The target is a STAS/SEC14 domain-containing protein from Chondromyces.

Target sequence: MFLIKVDRIRALVLCTLWGRIELDEMRRFDTEFGDALTCLQGRNIRINADFRGLKPVAPQIAEILRRRQEHALDCGATKIAEVADSEVLSLQLTRIARESGADRITRRFPTDLAARVWLLDDQA

Starting minibinder: NEEDEEKKKEIDELFYEAVDILEELEKQIKKKKGKLKKIGFKLLEILADFAFGKTYEEAKKAVDEGLKYFPDEKEKLEKFLEVLKKLN

The two are predicted to dock like this:
Amino acid sequence: MFLIKVDRIRALVLCTLWGRIELDEMRRFDTEFGDALTCLQGRNIRINADFRGLKPVAPQIAEILRRRQEHALDCGATKIAEVADSEVLSLQLTRIARESGADRITRRFPTDLAARVWLLDDQA
Amino acid sequence: NEEDEEKKKEIDELFYEAVDILEELEKQIKKKKGKLKKIGFKLLEILADFAFGKTYEEAKKAVDEGLKYFPDEKEKLEKFLEVLKKLN
């Protein structure tokens, strides 16, 4: 399952993914997330990705995430906060972020509060 | 086509078998304290790397080393290698 919200004032994309994501559902996420990035292109985009309760994703789905992380960088994303409650998922997310190059702007947090504080801090 | 679809389903189920074993190992590692917990998470990191992209032969070496520290997880570690062998 997924949910995407866009805060156009702060150029903030808020997405949540959870459960065992199937390919059809991920293709719908891919379209909506891509549209959100295009909508905010050229701005100081910040992304909050809440992955609590997400099962590690099958390889085809991981490739969609990798490509969208590249797209986010191309659109001007400067911070990605990931919320994760599983070490196995965190290891997969680290691998995906390295493959996309988004690892340079990504930090992972165990709680939504910690992620939001970092994400909205204009210092870093 | 139908053959490609069946192959994808089989690969997906093998992938989730490997993931399930990793998550069970994570639970056991979290019960440990101090240096053994740190060693356990390093082992988990190495094994996850193989599930997400590396080869069976390197995974076997990591499992053999991990058994020195986590002999109680022998069945899980051996099953993990079986699943990886099928994925490769």
């Amino acid at each position: 399952m997924f949910l995407i919200k866009v805060d156009r004032i702060r150029a903030l994309v808020l997405c949540t993914l959870w459960g065992r994501i199937e390919l059809d559902e991920m293709r719908r996420f891919d379209t909506e997330f891509g549209d959100a990035l295009t909508c905010l292109q050229g701005r100081n985009i910040r992304i909050n990705a809440d992955f609590r309760g997400l099962k590690p994703v099958a390889p085809q789905i991981a490739e969609i995430l990798r490509r969208r992380q590249e797209h986010a960088l191309d659109c001007g994303a400067t911070k990605i906060a990931e919320v994760a409650d599983s070490e196995v998922l965190s290891l997969q997310l680290t691998r995906i972020a390295r493959e996309s190059g988004a690892d340079r702007i990504t930090r992972r947090f165990p709680t939504d509060l910690a992620a939001r504080v970092w994400l909205l801090d204009d210092q870093a | 086509n139908e053959e490609d679809e069946e192959k994808k389903k089989e690969i997906d189920e093998l992938f989730y078998e490997a993931v399930d074993i990793l998550e069970e190992l994570e639970k056991q590692i979290k019960k440990k304290k101090g240096k053994l917990k740190k060693i356990g998470f390093k082992l988990l990191e190495i094994l996850a790397d193989f599930a997400f992209g590396k080869t069976y032969e390197e995974a076997k070496k990591a499992v053999d080393e991990g058994l020195k520290y986590f002999p109680d997880e022998k069945e899980k570690l051996e099953k993990f290698l079986e699943v990886l062998k099928k994925l490769n």

All structures and changes in binding described here are computed, and none has been checked by measurement.

The first trial is p.Glu26Asp, in the binder's first helix. Glu26 rests against the target's Glu87 and Val88 and hydrogen bonds to their backbone. The substitution is predicted to leave the complex essentially unchanged, so the starting design remains the running best. The shorter aspartate only grazes those residues, and a few contacts elsewhere lapse. Keeping an acid here may matter more than its exact reach.

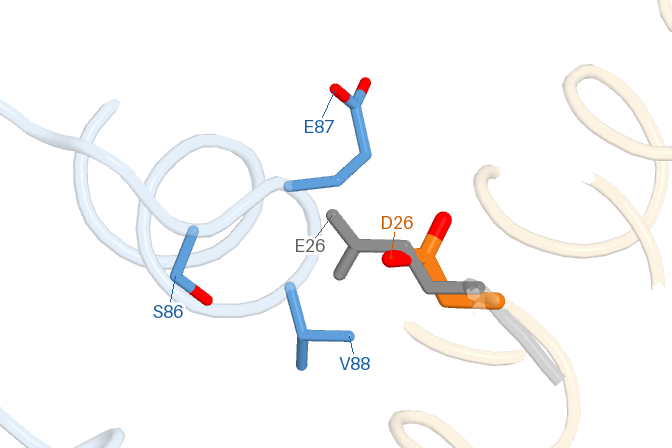
The p.Glu26Asp substitution beside target Ser86, Glu87 and Val88, with the old side chain in gray, the new one in orange and target residues in blue. The close-ups each come from a single predicted structure, whose polar contacts are dashed; the discussion ignores those that don't recur across predictions.

Trial 2 combines p.Tyr16Glu and p.Glu45Ser. Tyr16, in the first helix, lies against the target's Arg20 and Lys55, while Glu45, in the second, contacts target Leu91. This binder is predicted to underperform the running best and has no reliable bound structure. Both substitutions remove packing surface, but their effects cannot be separated.

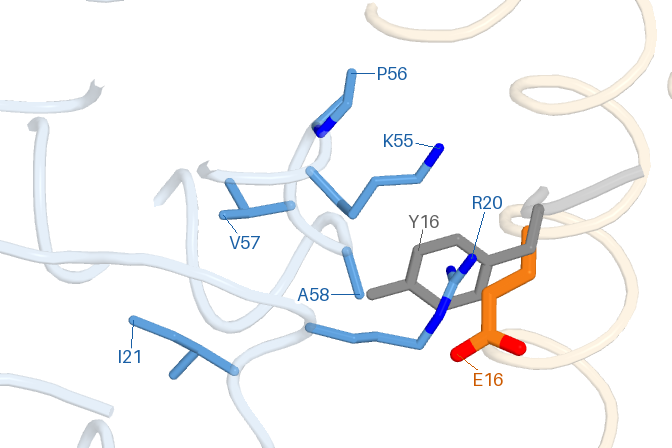
The p.Tyr16Glu substitution with target Arg20, Ile21 and Lys55 through Ala58.

Trial 3 is p.Gly53Ser, at a second-helix glycine that just brushes the target's Arg95. The computed verdict is improved binding, and this design becomes the running best. Serine is hardly closer to Arg95, and binder Phe52 loses a backbone hydrogen bond to that arginine, so the contacts do not explain the gain. Replacing a flexible glycine may steady the helix.

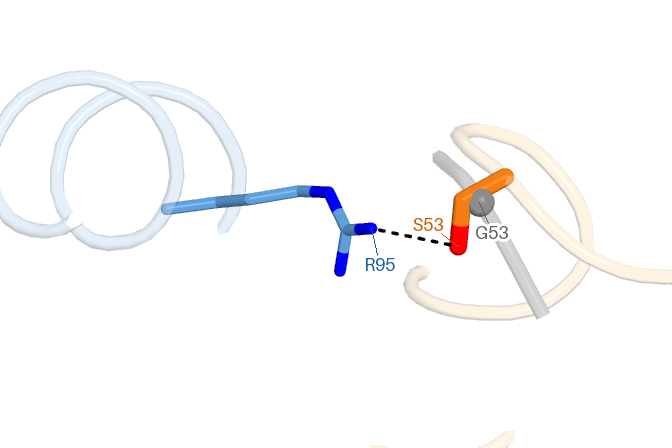
The p.Gly53Ser substitution near target Arg95.

Trial 4 makes p.Phe15Leu in the first helix, where the phenylalanine covers the target's loop residues Pro56, Val57 and Ala58. The change is predicted to destabilize the complex severely, and no dependable binding mode emerges. Leucine is still hydrophobic, so what it probably lacks is the broad, flat face that a ring lays across this loop.

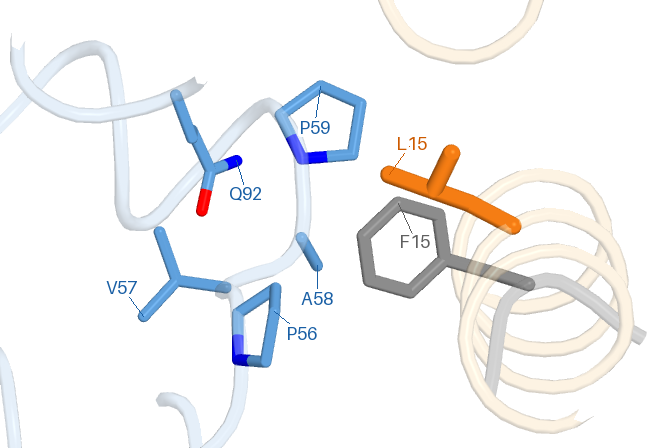
The p.Phe15Leu substitution with target Pro56 through Pro59 and Gln92.

Trial 5 tries p.Glu45Phe at the binder glutamate that leans on target Leu91. In the prediction, this binder falls short of the running best. The ring makes only glancing contact with target Glu87 and Leu91, while binder Glu23 loses its packing on target Val88 and binder Leu44 its packing on Glu87. A hydrophobic group beside a leucine sounds attractive, but the flexible stem of glutamate seems to fit better.

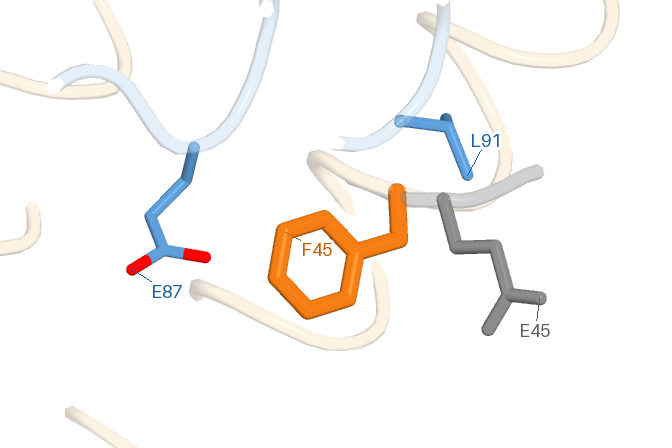
The p.Glu45Phe substitution beside target Glu87 and Leu91.

Trial 6, p.Glu26Lys, reverses the charge of the binder residue that hydrogen bonds to the backbone of target Glu87 and Val88. Predicted binding is much worse, and the binder cannot be placed with confidence. Those target residues begin a helix, where exposed backbone NH groups generally welcome an acid and disfavor a cation. That would explain why aspartate is tolerated and lysine is not, despite the negative charge on Glu87.

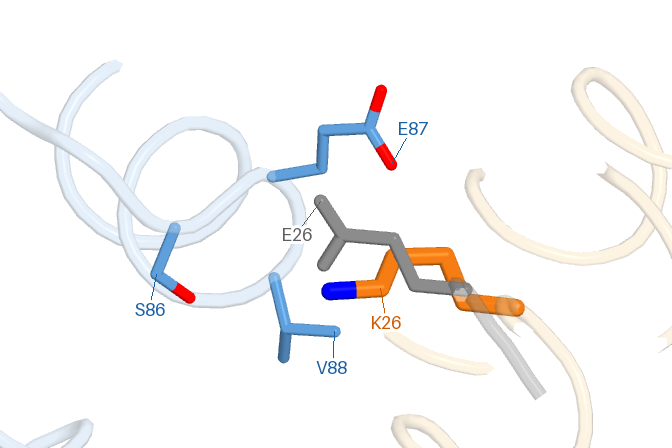
The p.Glu26Lys substitution with target Ser86, Glu87 and Val88.

Trial 7 is p.Phe52Glu, in the second helix, where the ring sits against the target's Leu91 and Gln92. The modelled complex is destabilized. Glutamate lies along target Arg95 and forms a salt bridge with it, but gives up both of the ring's contacts. The new ion pair apparently does not repay the lost packing.

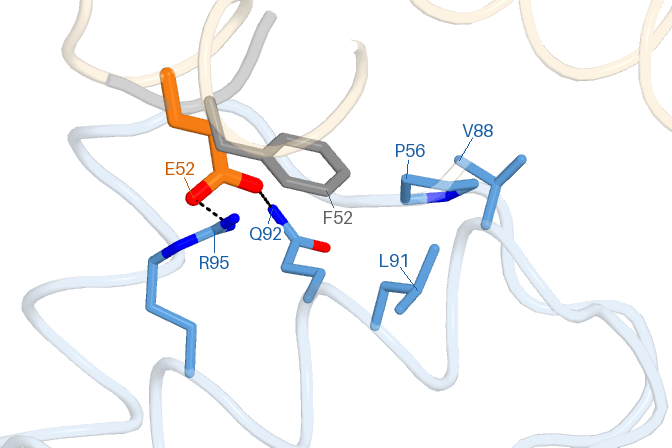
The p.Phe52Glu substitution among target Pro56, Val88, Leu91, Gln92 and Arg95.

Trial 8 pairs p.Leu22Phe with p.Glu23Asp in the first helix. Both original residues touch target Val88, and Glu23 also forms a salt bridge with target Lys55. The binder is expected to fall far behind the running best, and its position on the target is uncertain. The ring may crowd Val88, or the shorter acid may miss Lys55; the trial cannot distinguish these.

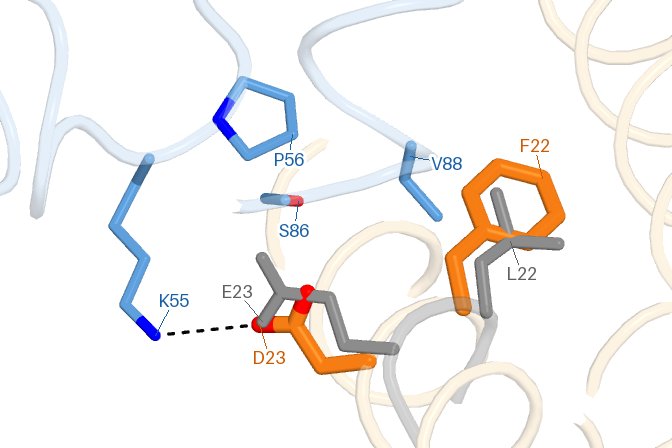
The p.Leu22Phe and p.Glu23Asp substitutions with target Lys55, Pro56, Ser86 and Val88.

Trial 9, p.Phe52Ile, returns to the binder ring that contacts target Leu91 and Gln92. The computed verdict is a large loss of binding. Isoleucine touches only target Arg95. Like glutamate, it abandons Leu91 and Gln92, and it has no salt bridge to offer in return. Hydrophobicity alone appears insufficient without the ring's reach and shape.

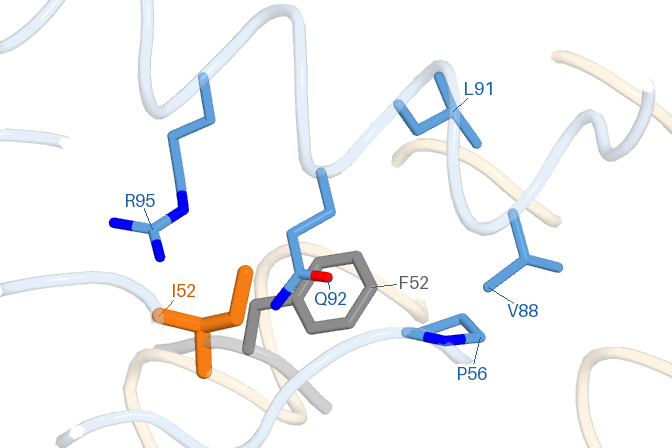
The p.Phe52Ile substitution among target Pro56, Val88, Leu91, Gln92 and Arg95.

Trial 10 applies p.Ser53Asp to the serine introduced earlier, which only skims target Arg95. The substitution is predicted to stabilize the complex and is carried forward in the new running best. Asp53 forms a salt bridge with Arg95, the likely source of the gain. Unlike an acid at position 52, it engages the arginine while leaving binder Phe52 in place.

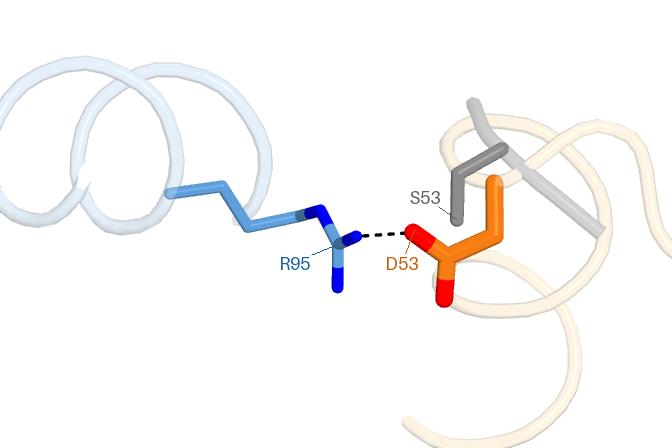
The p.Ser53Asp substitution beside target Arg95.

Trial 11 is p.Val63Pro, at a third-helix position with no lasting target contact. This binder is predicted to roughly match the running best, which stays as it is. Proline also stays clear of the target, though binder Ala48 picks up a contact with target Leu91. Proline usually disrupts a helix, so a neutral binding prediction should not be read as reassurance about folding.

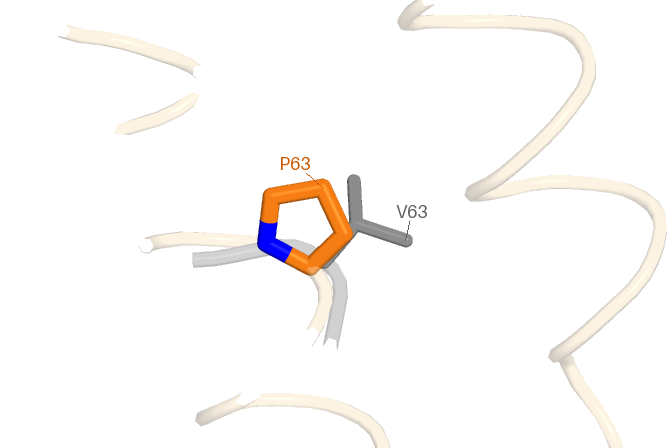
The p.Val63Pro substitution, with no target residue close enough to draw.

Trial 12 makes p.Ala59Val, also in the binder's third helix and away from the target. Computed binding worsens. Valine makes no steady target contact either, but binder Phe15 and Phe52 gain contact with target Pro56, and Phe52 loses contact with target Arg95. The larger, branched side chain may shift the binder's helices and so disturb the interface indirectly.

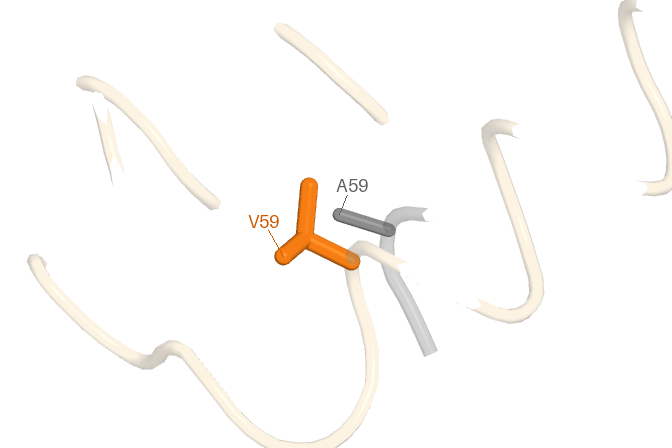
The p.Ala59Val substitution, with no target residue within drawing range.

Trial 13 combines p.Glu23Gln and p.Leu44Met. Glu23 pairs with target Lys55 and touches Val88, while Leu44, in the second helix, rests on target Glu87 and Val88. Together they are predicted to destabilize the complex. Gln23 hydrogen bonds to target Lys55 and Ser86 and contacts Pro56 and Val88, and Met44 keeps leucine's partners. Binder Glu26 gains a hydrogen bond to Ser86, while binder Tyr16 loses contact with Lys55. Giving up the salt bridge could outweigh the additions, though the methionine may equally be responsible.

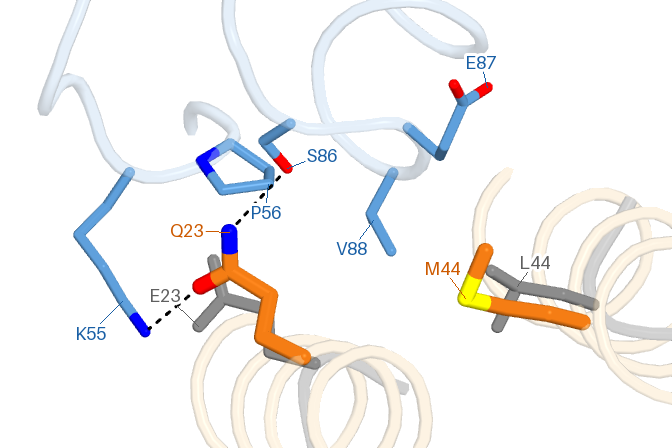
The p.Glu23Gln and p.Leu44Met substitutions with target Lys55, Pro56, Ser86, Glu87 and Val88.

Trial 14 is p.Pro71Lys, in a binder loop that has no sustained contact with the target. The binder is predicted to bind less well than the running best. Lysine does not engage the target either, so the contacts offer no explanation. Proline may help hold the loop in shape.

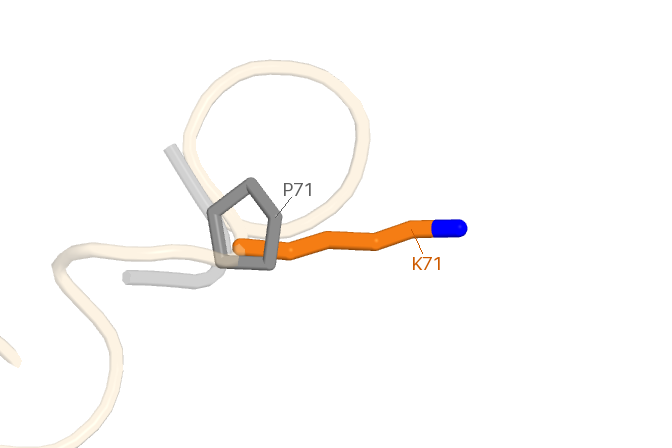
The p.Pro71Lys substitution, with no target residue near enough to show.

Trial 15 tries p.Asp12Phe, early in the first helix, where the aspartate touches target Ala58. The predicted verdict is sharply worsened binding. Phe12 keeps that contact and also reaches target Glu22 and Ile61. Binder Phe15 and Lys54 gain contacts with target Pro56 and Pro59, respectively, while binder Tyr16 leaves target Lys55 and Ala58 and hydrogen bonds to the backbone of target Ile21. The bulky ring seems to reseat this end of the interface, creating new contacts at the expense of a better arrangement.

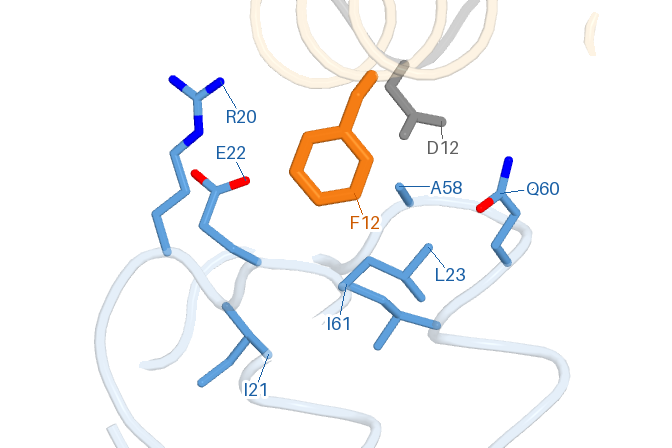
The p.Asp12Phe substitution with target Arg20 through Leu23, Ala58, Gln60 and Ile61.

Trial 16 brings together p.Lys30Arg and p.Phe50Glu. Lys30, in the first helix, grazes target Asp85, and Phe50, in the second, has no steady target contact. The pair is predicted to stabilize the complex, and both substitutions enter the running best. Arg30 just brushes target Glu87 and Glu50 remains out of contact, so direct interactions do not account for the gain. Arginine may suit the nearby acids, or the added negative charge may complement the target's basic residues, but neither substitution can be credited alone.

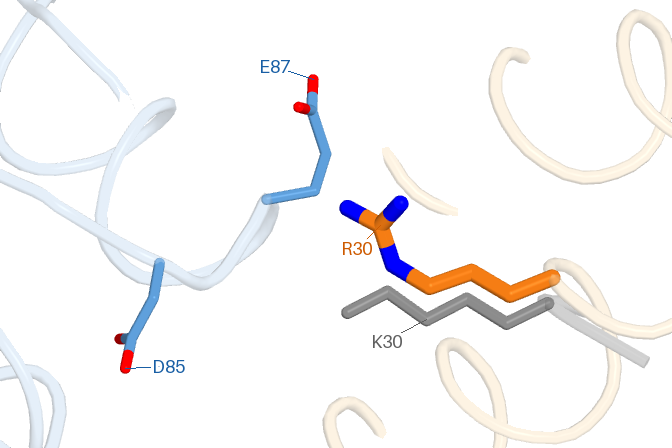
The p.Lys30Arg substitution near target Asp85 and Glu87.

Trial 17 is p.Ala51Val, at a second-helix alanine that does not engage the target. The computed binding is about level with the running best, and the substitution is not kept. Valine likewise makes no lasting contact, and binder Glu26 loses its packing against target Ser86. The position seems to accept a little extra bulk without benefiting from it.

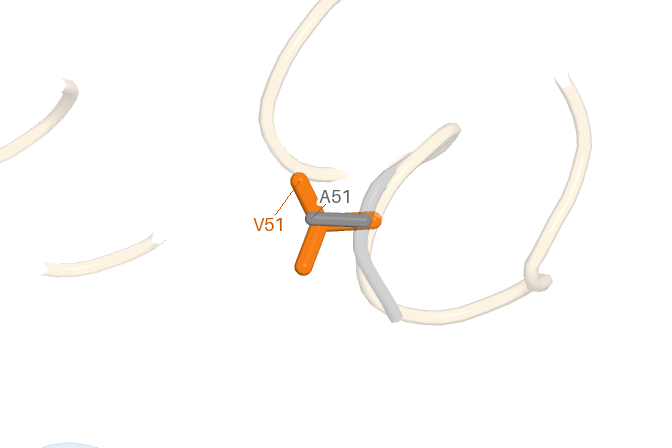
The p.Ala51Val substitution, with no target residue close enough to draw.

Trial 18 makes p.Leu22Ile at the binder leucine that sits on target Val88. Predicted binding worsens. Isoleucine still touches Val88, and binder Glu23 gains contact with target Pro56, so no lost contact explains the result. Branching closer to the backbone may fit less snugly or suit the helix less well.

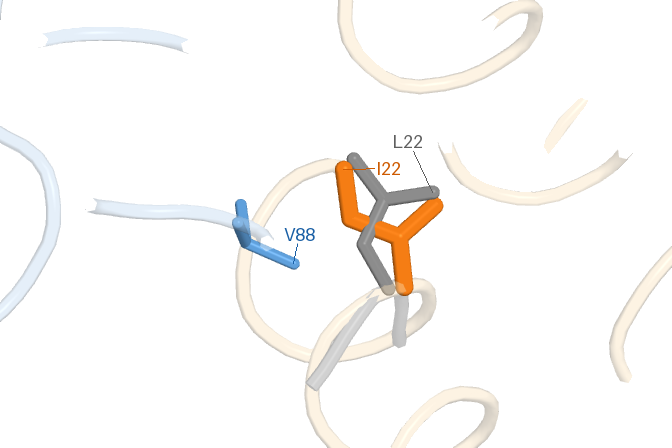
The p.Leu22Ile substitution against target Val88.

Trial 19 is p.Phe52Ser, at the ring that now contacts target Leu91, Gln92 and Arg95. The substitution is predicted to destabilize the complex greatly. Serine retains only the Arg95 contact. All three replacements at this position lose Leu91 and Gln92, and glutamate probably suffers least because its salt bridge partly compensates.

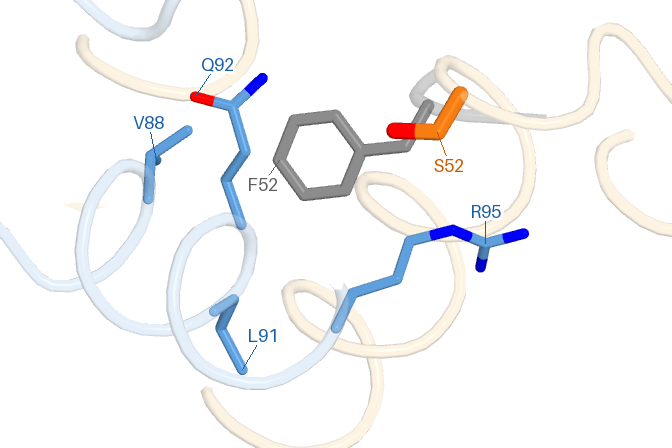
The p.Phe52Ser substitution with target Val88, Leu91, Gln92 and Arg95.

The best design overall is the one from trial 16, which carries p.Lys30Arg, p.Phe50Glu and p.Gly53Asp, the last reached by way of serine. It is predicted to bind far better than the starting design, with a confidently modelled interface.

Final sequence: NEEDEEKKKEIDELFYEAVDILEELEKQIRKKKGKLKKIGFKLLEILADEAFDKTYEEAKKAVDEGLKYFPDEKEKLEKFLEVLKKLN

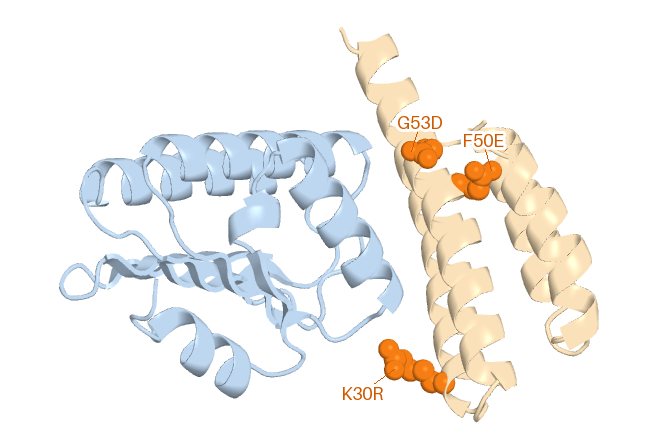
The final complex, with the target in pale blue, the binder in pale orange and the side chains that differ from the start as orange spheres.

For this target, the predictions favor two aromatic anchors on the binder: Phe15 across the target's Pro56 to Pro59, and Phe52 against its Leu91, Gln92 and Arg95. Between them, binder Leu22 and Leu44 cover target Val88, with leucine preferred to isoleucine at position 22. Binder Tyr16 adds packing on target Arg20 and Ala58, although it and Leu44 are changed only in paired substitutions.

Around this core, the predictions favor acids on the binder. Glu13 pairs with target Arg20, Asp20 and Glu23 with Lys55, and Asp49 and Asp53 with Arg95; of these, only Asp53 is tested on its own. Position 26 accepts either glutamate or aspartate, facing the backbone of target Glu87 and Val88. Arg30 and Glu50 are favored as a pair.

The predictions argue against replacing either aromatic anchor with a smaller or non-aromatic residue, putting lysine at binder position 26, or adding phenylalanine at 12 or 45. They also favor keeping binder Ala59 and Pro71, even though neither makes steady contact with the target.